# Refining a nanobody against a bacterial YfcL family protein

The starting design is a 116-residue nanobody (VHH) that sits against a helical surface of its target, a bacterial YfcL family protein. All structures and binding effects here, however plausible, are computed rather than measured.

Target sequence: MTIHEFEHKLLGLIDAMVATATEDELFAGGYLRGHISLAVARAELEGKTLVRDVKSYVLRSLNEAILEGELSEQDEELVQAMWQRLQQQAEA

Starting design: EVKLVESGGGLVQPGGSLRLSCAASGSIGRLNEMGWYRQTPGKQRDLVADIMRAGLTLYGDSVKGRFTISRDNTKNTVYLQMNSLKPEDTAVYYCYGEDTDDTEYWGQGTQVTVSS

In silico complex, binder last:
Amino acid sequence: MTIHEFEHKLLGLIDAMVATATEDELFAGGYLRGHISLAVARAELEGKTLVRDVKSYVLRSLNEAILEGELSEQDEELVQAMWQRLQQQAEA
Amino acid sequence: EVKLVESGGGLVQPGGSLRLSCAASGSIGRLNEMGWYRQTPGKQRDLVADIMRAGLTLYGDSVKGRFTISRDNTKNTVYLQMNSLKPEDTAVYYCYGEDTDDTEYWGQGTQVTVSS
């Protein structure tokens, strides 16, 4: 799976949940969309081609956001759970 | 130069468990990222597990559900609990770390051998 196919699946899954999502799911999905797009853009800029590289860049940007205090503890848990779910669904 | 020091490798039977530890020596500050890679002769190093200072984790596909990474930020120490070991897990396991300036640190490696 290319990094663009991976991004397409992830964003498609986020878009597909909007009609039935809770407020927490809308928040976590929208928050993750930004990090996913940034990670793919960084991977392209640095010549990375592996899904693992995108996953690593997502983790690094989330790590920085959490350490800077952007998210409450509850929101951190929501975002991490959503990220795991999206990866499993995209790679199934 | 600061060094990462691995311990806990060895010989184990298939289905067994091992726990690896890796501690940073010297005066390095907080490592933003720590993890484990493994290498068999003639192959490139492959990601086993990675953990961020905030606790976020990433696993290689072949070890998901069997291995658990954790870290103690106060000691700059990372652990790898390896369960349900298979002969395919036989490799040299390298500890990896990256600081906030993107400086990479690598351990010397510890041998893990899974054989009946």

Numbering runs sequentially along each chain, not by an antibody scheme. CDR2 makes most of the contacts: Met52, Arg53, Ala54 and Leu56 cover the target between Leu59 and Leu67, while Leu58 lies against target Lys55 and Ser56. The binder's Asn32 hydrogen-bonds to target Asn63, and its Glu33 and Glu98 form salt bridges with target Arg60. Framework residues Asp46 and Leu47 meet target Arg52.

## Candidate 1

Q: Should N32D with L58N and T100D be considered a gain-of-binding variant?

A: No, it is predicted to lose binding heavily. Asp32 drops the hydrogen bond to target Asn63, and Asn58 shifts from target Lys55 and Ser56 to Leu59. Binder Leu47 also leaves target Arg52. Position 100 makes no stable contact either way. The blame cannot be divided from this candidate alone.

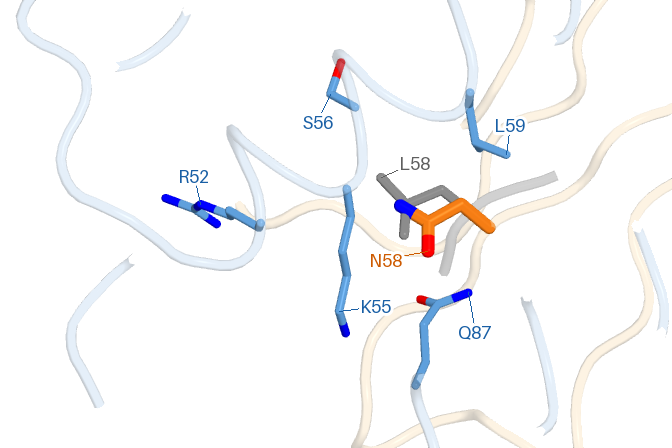
L58N near target Lys55, Ser56 and Leu59, with the old side chain gray, the new one orange and target residues blue. Each close-up shows one of several predicted models, with close polar atoms joined by dashes; the description keeps to bonds found in a majority of the models.

## Candidate 2

Q: If you tried T57G in the binder, what outcome for binding would you anticipate?

A: A steep predicted decline. Thr57 only grazes target Leu59 and Gln84, and glycine still grazes Leu59. Elsewhere, binder Glu98 loses its salt bridge to target Arg60. These changes explain little, though glycine may loosen CDR2 between two contacting leucines.

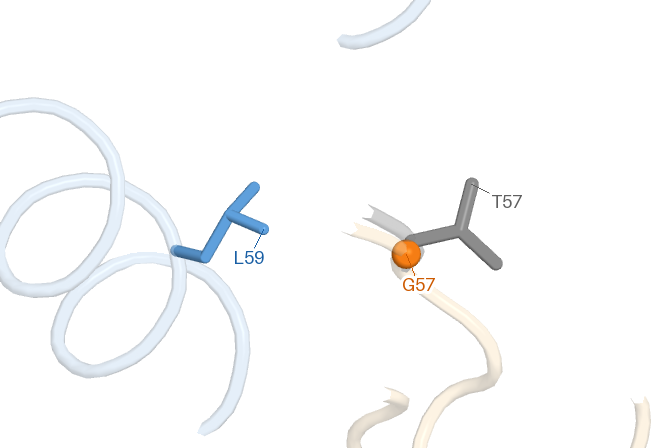
T57G beside target Leu59.

## Candidate 3

Q: Is E98I a gain-of-affinity substitution?

A: Yes, predicted affinity improves. Ile98, in CDR3, gives up the salt bridge and only brushes target Arg60. However, binder Arg53 gains a backbone hydrogen bond to target Asn63, and binder Asp61 no longer sits near the like-charged target Glu91. The nanobody may be settling into a better position. E98I is carried forward.

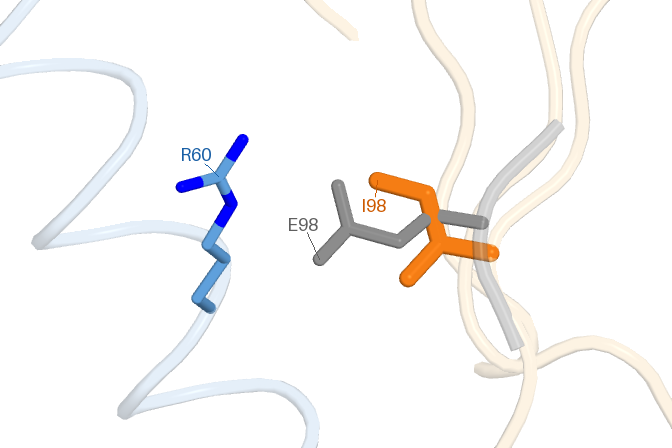
E98I beside target Arg60.

## Candidate 4

Q: If E33Y, L56I and I98Y were made, would binding to the target suffer?

A: Yes, predicted binding suffers badly, and no reliable pose emerges. Tyr33 cannot replace glutamate's salt bridge to target Arg60, the residue Ile98 brushed. Isoleucine branches closer to the backbone than leucine, so it may fit poorly where Leu56 nestled among target Leu59, Leu62, Asn63, Ile66 and Gln80. No single cause is isolated.

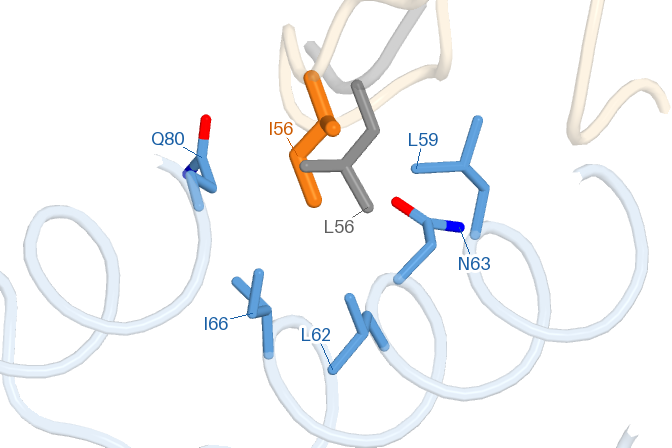
L56I among target Leu59, Leu62, Asn63, Ile66 and Gln80.

## Candidate 5

Q: Should L58N on its own be considered a gain-of-binding variant?

A: No, the modelled loss is large. Asn58 rests on target Leu59 instead of Lys55, and binder Leu47 again leaves target Arg52. Leucine probably suits the hydrocarbon stem of that lysine better than a polar amide does.

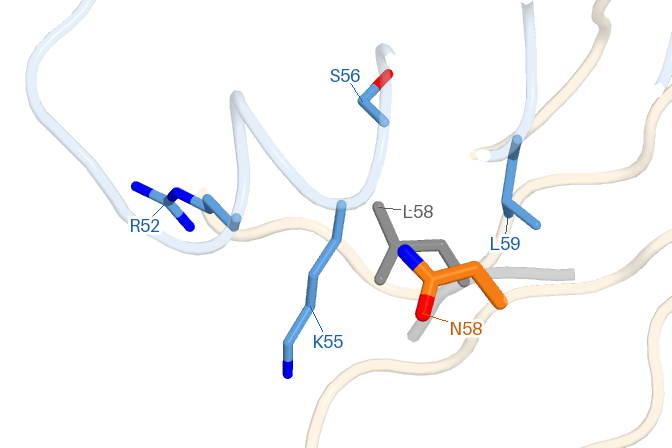
L58N with target Arg52, Lys55, Ser56 and Leu59.

## Candidate 6

Q: If you tried N32S, R53K and L58G, what outcome for binding would you anticipate?

A: A sharp computed decline, with no trustworthy pose. Previously, Asn32 skimmed target Asn63 and Leu67, Arg53 engaged both, and Leu58 lay against target Lys55. Glycine removes that last side chain entirely, a plausible but unproven cause.

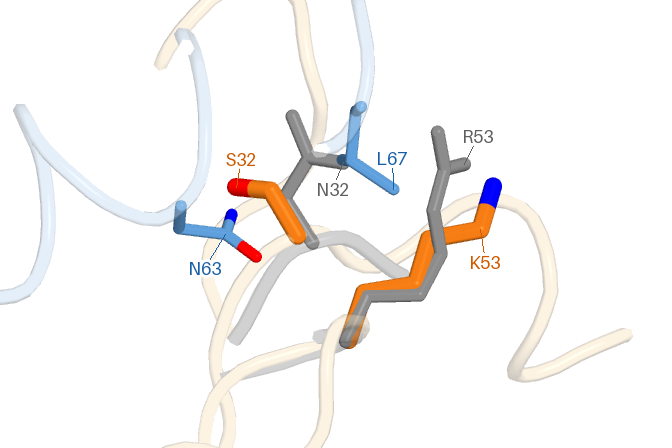
R53K and N32S near target Asn63 and Leu67.

## Candidate 7

Q: Is A54V with T57I and L58I a gain-of-affinity combination?

A: No, predicted affinity falls steeply and the pose is uncertain. Ala54 sat against target Asn63, Ile66 and Leu67, with a backbone hydrogen bond to Asn63, so valine may be too bulky there. Ile58 could also disturb the contact with target Lys55, while Thr57 had only grazed target Leu59. Their effects cannot be separated.

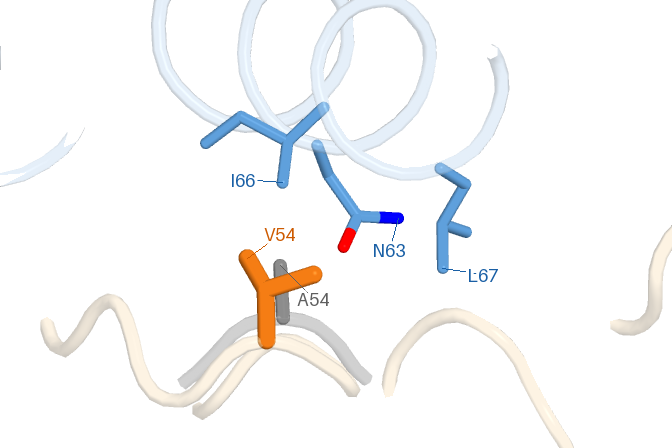
A54V facing target Asn63, Ile66 and Leu67.

## Candidate 8

Q: If N32F and R53K were made, would binding suffer?

A: Yes, it is expected to suffer greatly. Phe32 lies against target Asn63, Glu64 and Leu67, making more contact than asparagine did. Lys53 keeps target Leu67 but loses the backbone hydrogen bond to Asn63. Either mutation might shift the loops, and the extra contact does not appear to compensate.

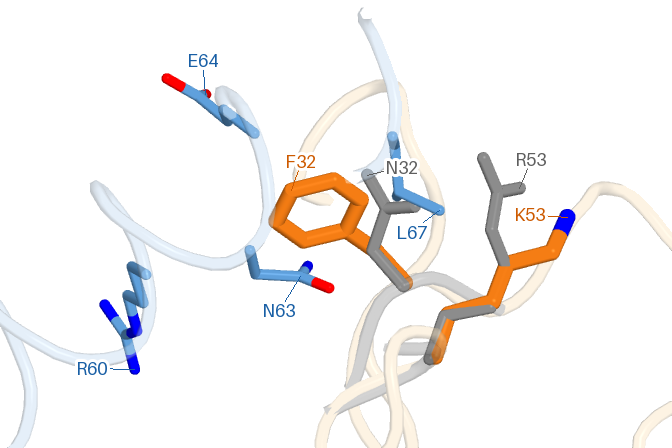
N32F and R53K with target Asn63, Glu64 and Leu67.

## Candidate 9

Q: Should N32E with M52F and T57I be considered a gain-of-binding variant?

A: Yes, it gains predicted binding. Glu32, longer than asparagine, turns a faint contact with target Asn63 into a hydrogen bond. Phe52 covers target Leu59, Arg60 and Asn63 as methionine did, perhaps more snugly with its flat ring. Ile57, like threonine, only grazes target Leu59. The three share the credit and all carry forward.

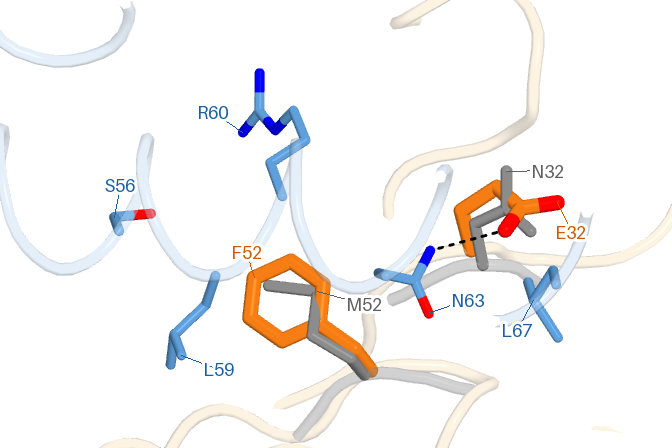
M52F and N32E with target Leu59, Arg60, Asn63 and Leu67.

## Candidate 10

Q: If you tried D50N and A54G, what outcome for binding would you anticipate?

A: A large predicted decline, without a dependable pose. Asp50 had only slight contact with target Ser56, but asparagine removes its charge. Gly54 lacks the methyl group that faced target Asn63, Ile66 and Leu67, and may make the loop floppier. Either could be responsible.

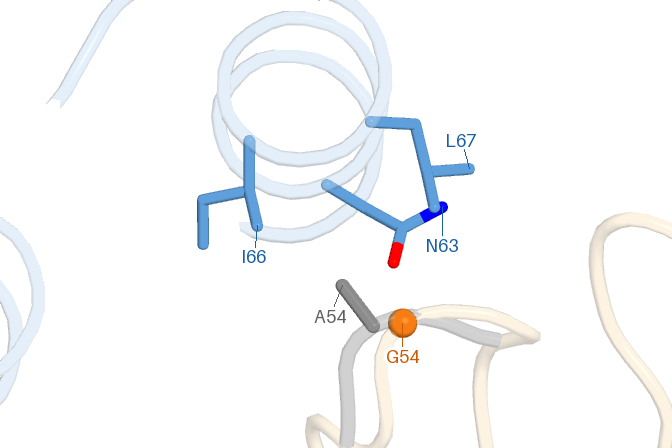
A54G facing target Asn63, Ile66 and Leu67.

## Candidate 11

Q: Is L58N a gain-of-affinity substitution in the best design so far, which now carries Glu32, Phe52 and Ile57?

A: No, it greatly reduces modelled affinity. Position 58 again trades target Lys55 and Ser56 for Leu59, and binder Leu47 parts from target Arg52. The changes nearby do not rescue asparagine.

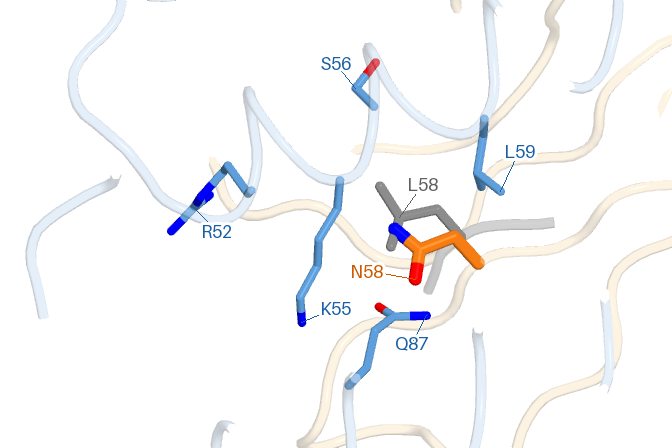
L58N near target Arg52, Lys55, Ser56 and Leu59.

## Candidate 12

Q: If L56E, I98V and D102Y were made, would binding suffer?

A: Yes, severely in the prediction, which finds no convincing pose. Ile98 and Asp102 had only light contacts, with target Arg60 and Arg42 respectively. Leu56 was closely surrounded by target Leu59, Leu62 and Ile66, so a charge in that oily patch is the likeliest problem, though it is not tested alone.

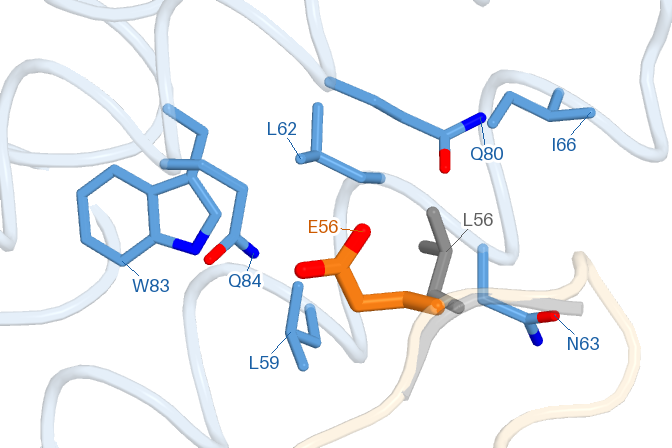
L56E laid onto the earlier design's pose, among target Leu59, Leu62, Ile66 and Gln80.

## Candidate 13

Q: Should G29L with I98R be considered a gain-of-binding variant?

A: Yes, computed binding improves. Arg98 packs against target Arg60, which isoleucine only brushed, despite their like charges. Arginines can stack, and binder Glu33 may offset the repulsion. Position 29 in CDR1 makes no lasting target contact before or after, although leucine could influence the loop's shape. Both mutations are kept, with neither credited alone.

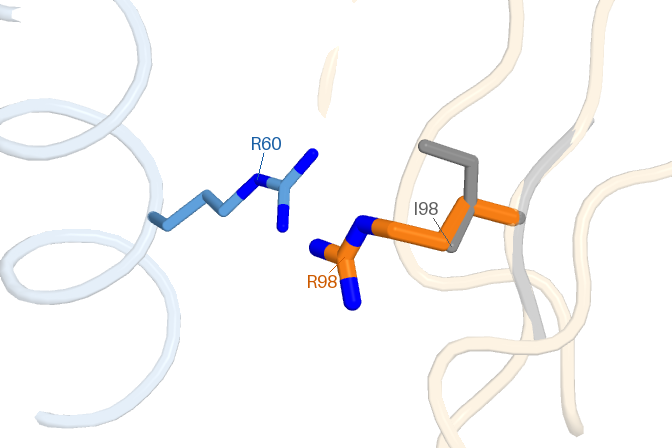
I98R beside target Arg60.

## Candidate 14

Q: If you tried F52M, I57T and R98I, what outcome for binding would you anticipate?

A: A clear predicted decline. Met52 meets the same target residues as phenylalanine, and Thr57 remains marginal. Ile98 loses the close contact with target Arg60, and binder Leu58 leaves target Ser56. This suggests that Phe52, Ile57 and Arg98 help as a set, without showing which matters most.

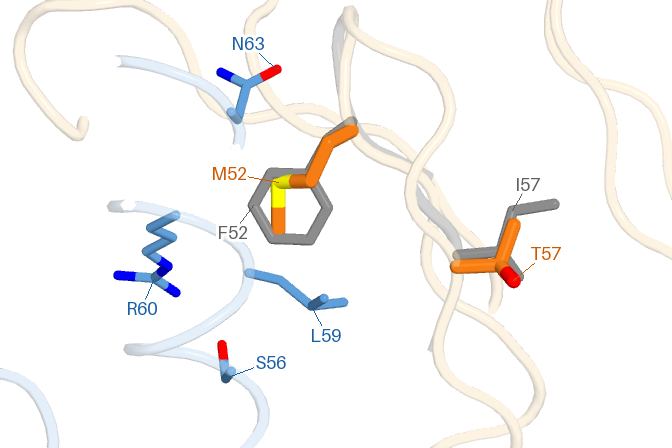
F52M and I57T near target Ser56, Leu59, Arg60 and Asn63.

## Candidate 15

Q: Is E32N with I57W and R98Y a gain-of-affinity combination?

A: No, expected affinity drops sharply. Tyr98 maintains contact with target Arg60, and Trp57 reaches target Gln84. But Asn32 loses the hydrogen bond to target Asn63, and binder Leu58 slips off target Ser56. Those losses may outweigh what the aromatic rings provide.

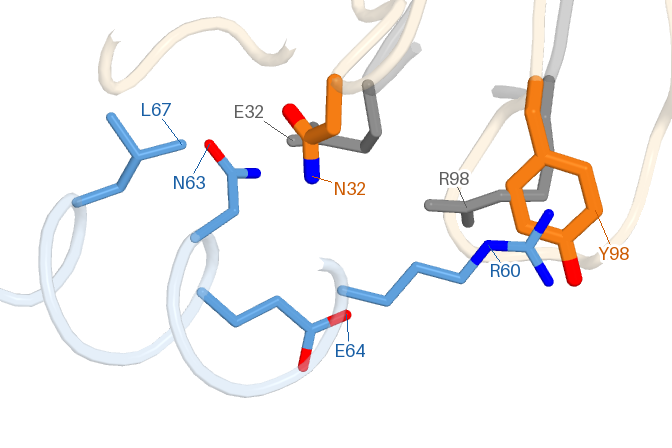
R98Y and E32N with target Arg60, Asn63, Glu64 and Leu67.

## Candidate 16

Q: If F52P and D102N were made, would binding suffer?

A: Yes, the predicted loss is large and the pose unresolved. Proline removes the ring that covered target Leu59, Arg60 and Asn63, and may distort CDR2. Neutral Asn102 cannot keep the salt bridge that Asp102 makes with target Arg42 in the best design so far. Both could contribute.

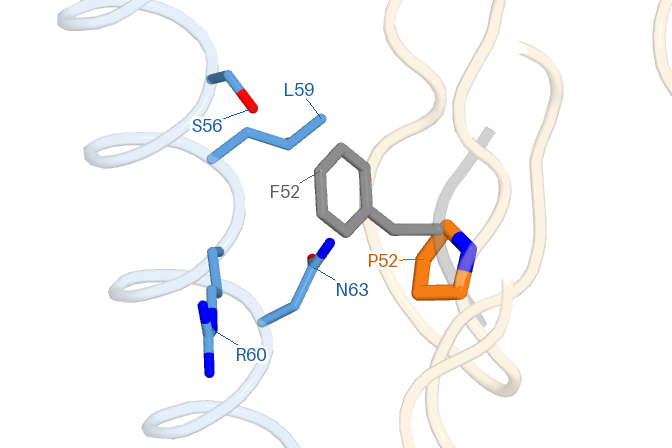
F52P near target Ser56, Leu59, Arg60 and Asn63.

## Candidate 17

Q: Should L58F be considered a gain-of-binding variant?

A: No, it loses much of its predicted binding. Phe58 keeps target Lys55 but exchanges Ser56 for Leu59, and binder Leu47 leaves target Arg52, just as with asparagine. Being hydrophobic is apparently not enough here; leucine's size and shape seem to matter too.

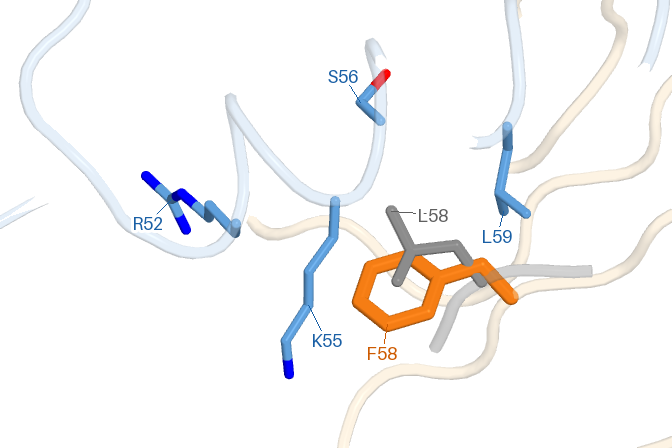
L58F with target Arg52, Lys55, Ser56 and Leu59.

## The final design and what the target wants

The best overall is candidate 13, which differs from the start by G29L, N32E, M52F, T57I and E98R. It is predicted to bind far better than the starting design, with a confidently modelled interface.

Final design: EVKLVESGGGLVQPGGSLRLSCAASGSILRLEEMGWYRQTPGKQRDLVADIFRAGLILYGDSVKGRFTISRDNTKNTVYLQMNSLKPEDTAVYYCYGRDTDDTEYWGQGTQVTVSS

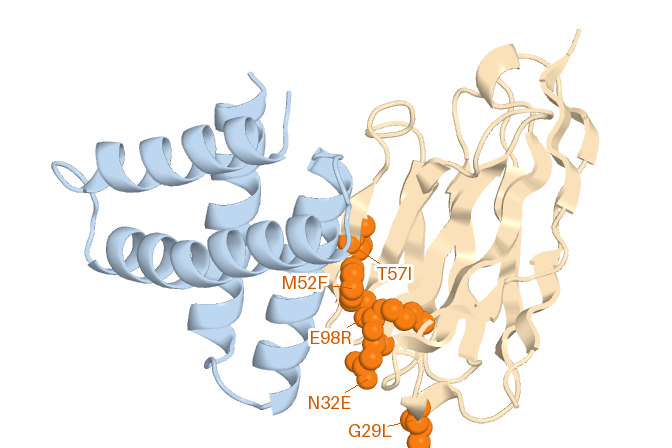
The whole final complex, with the target pale blue, the binder pale orange and the side chains that differ from the start as orange spheres.

The predictions favor a largely hydrophobic CDR2 against the target's helical face: Phe52 over target Leu59 and Arg60, a small Ala54 beside target Ile66, and Leu56 in the patch around target Leu62. Binder Glu32 and the backbones of Arg53 and Ala54 hydrogen-bond to target Asn63. The firmest preference is for leucine at binder position 58, which appears to help keep framework Leu47 against target Arg52.

Around this core, the favored design pairs acidic binder residues with target arginines: Glu33 with Arg60, Asp46 with Arg52 and Asp102 with Arg42. Position 98 needs no acid, since isoleucine does better than glutamate and the best design has arginine there.

The predictions argue most directly against asparagine or phenylalanine at binder position 58 and glycine at 57. Replacing Glu33, Arg53, Ala54 or Leu56, or putting proline at 52, also fares poorly, but these changes are tested only in combinations, so those warnings are less certain.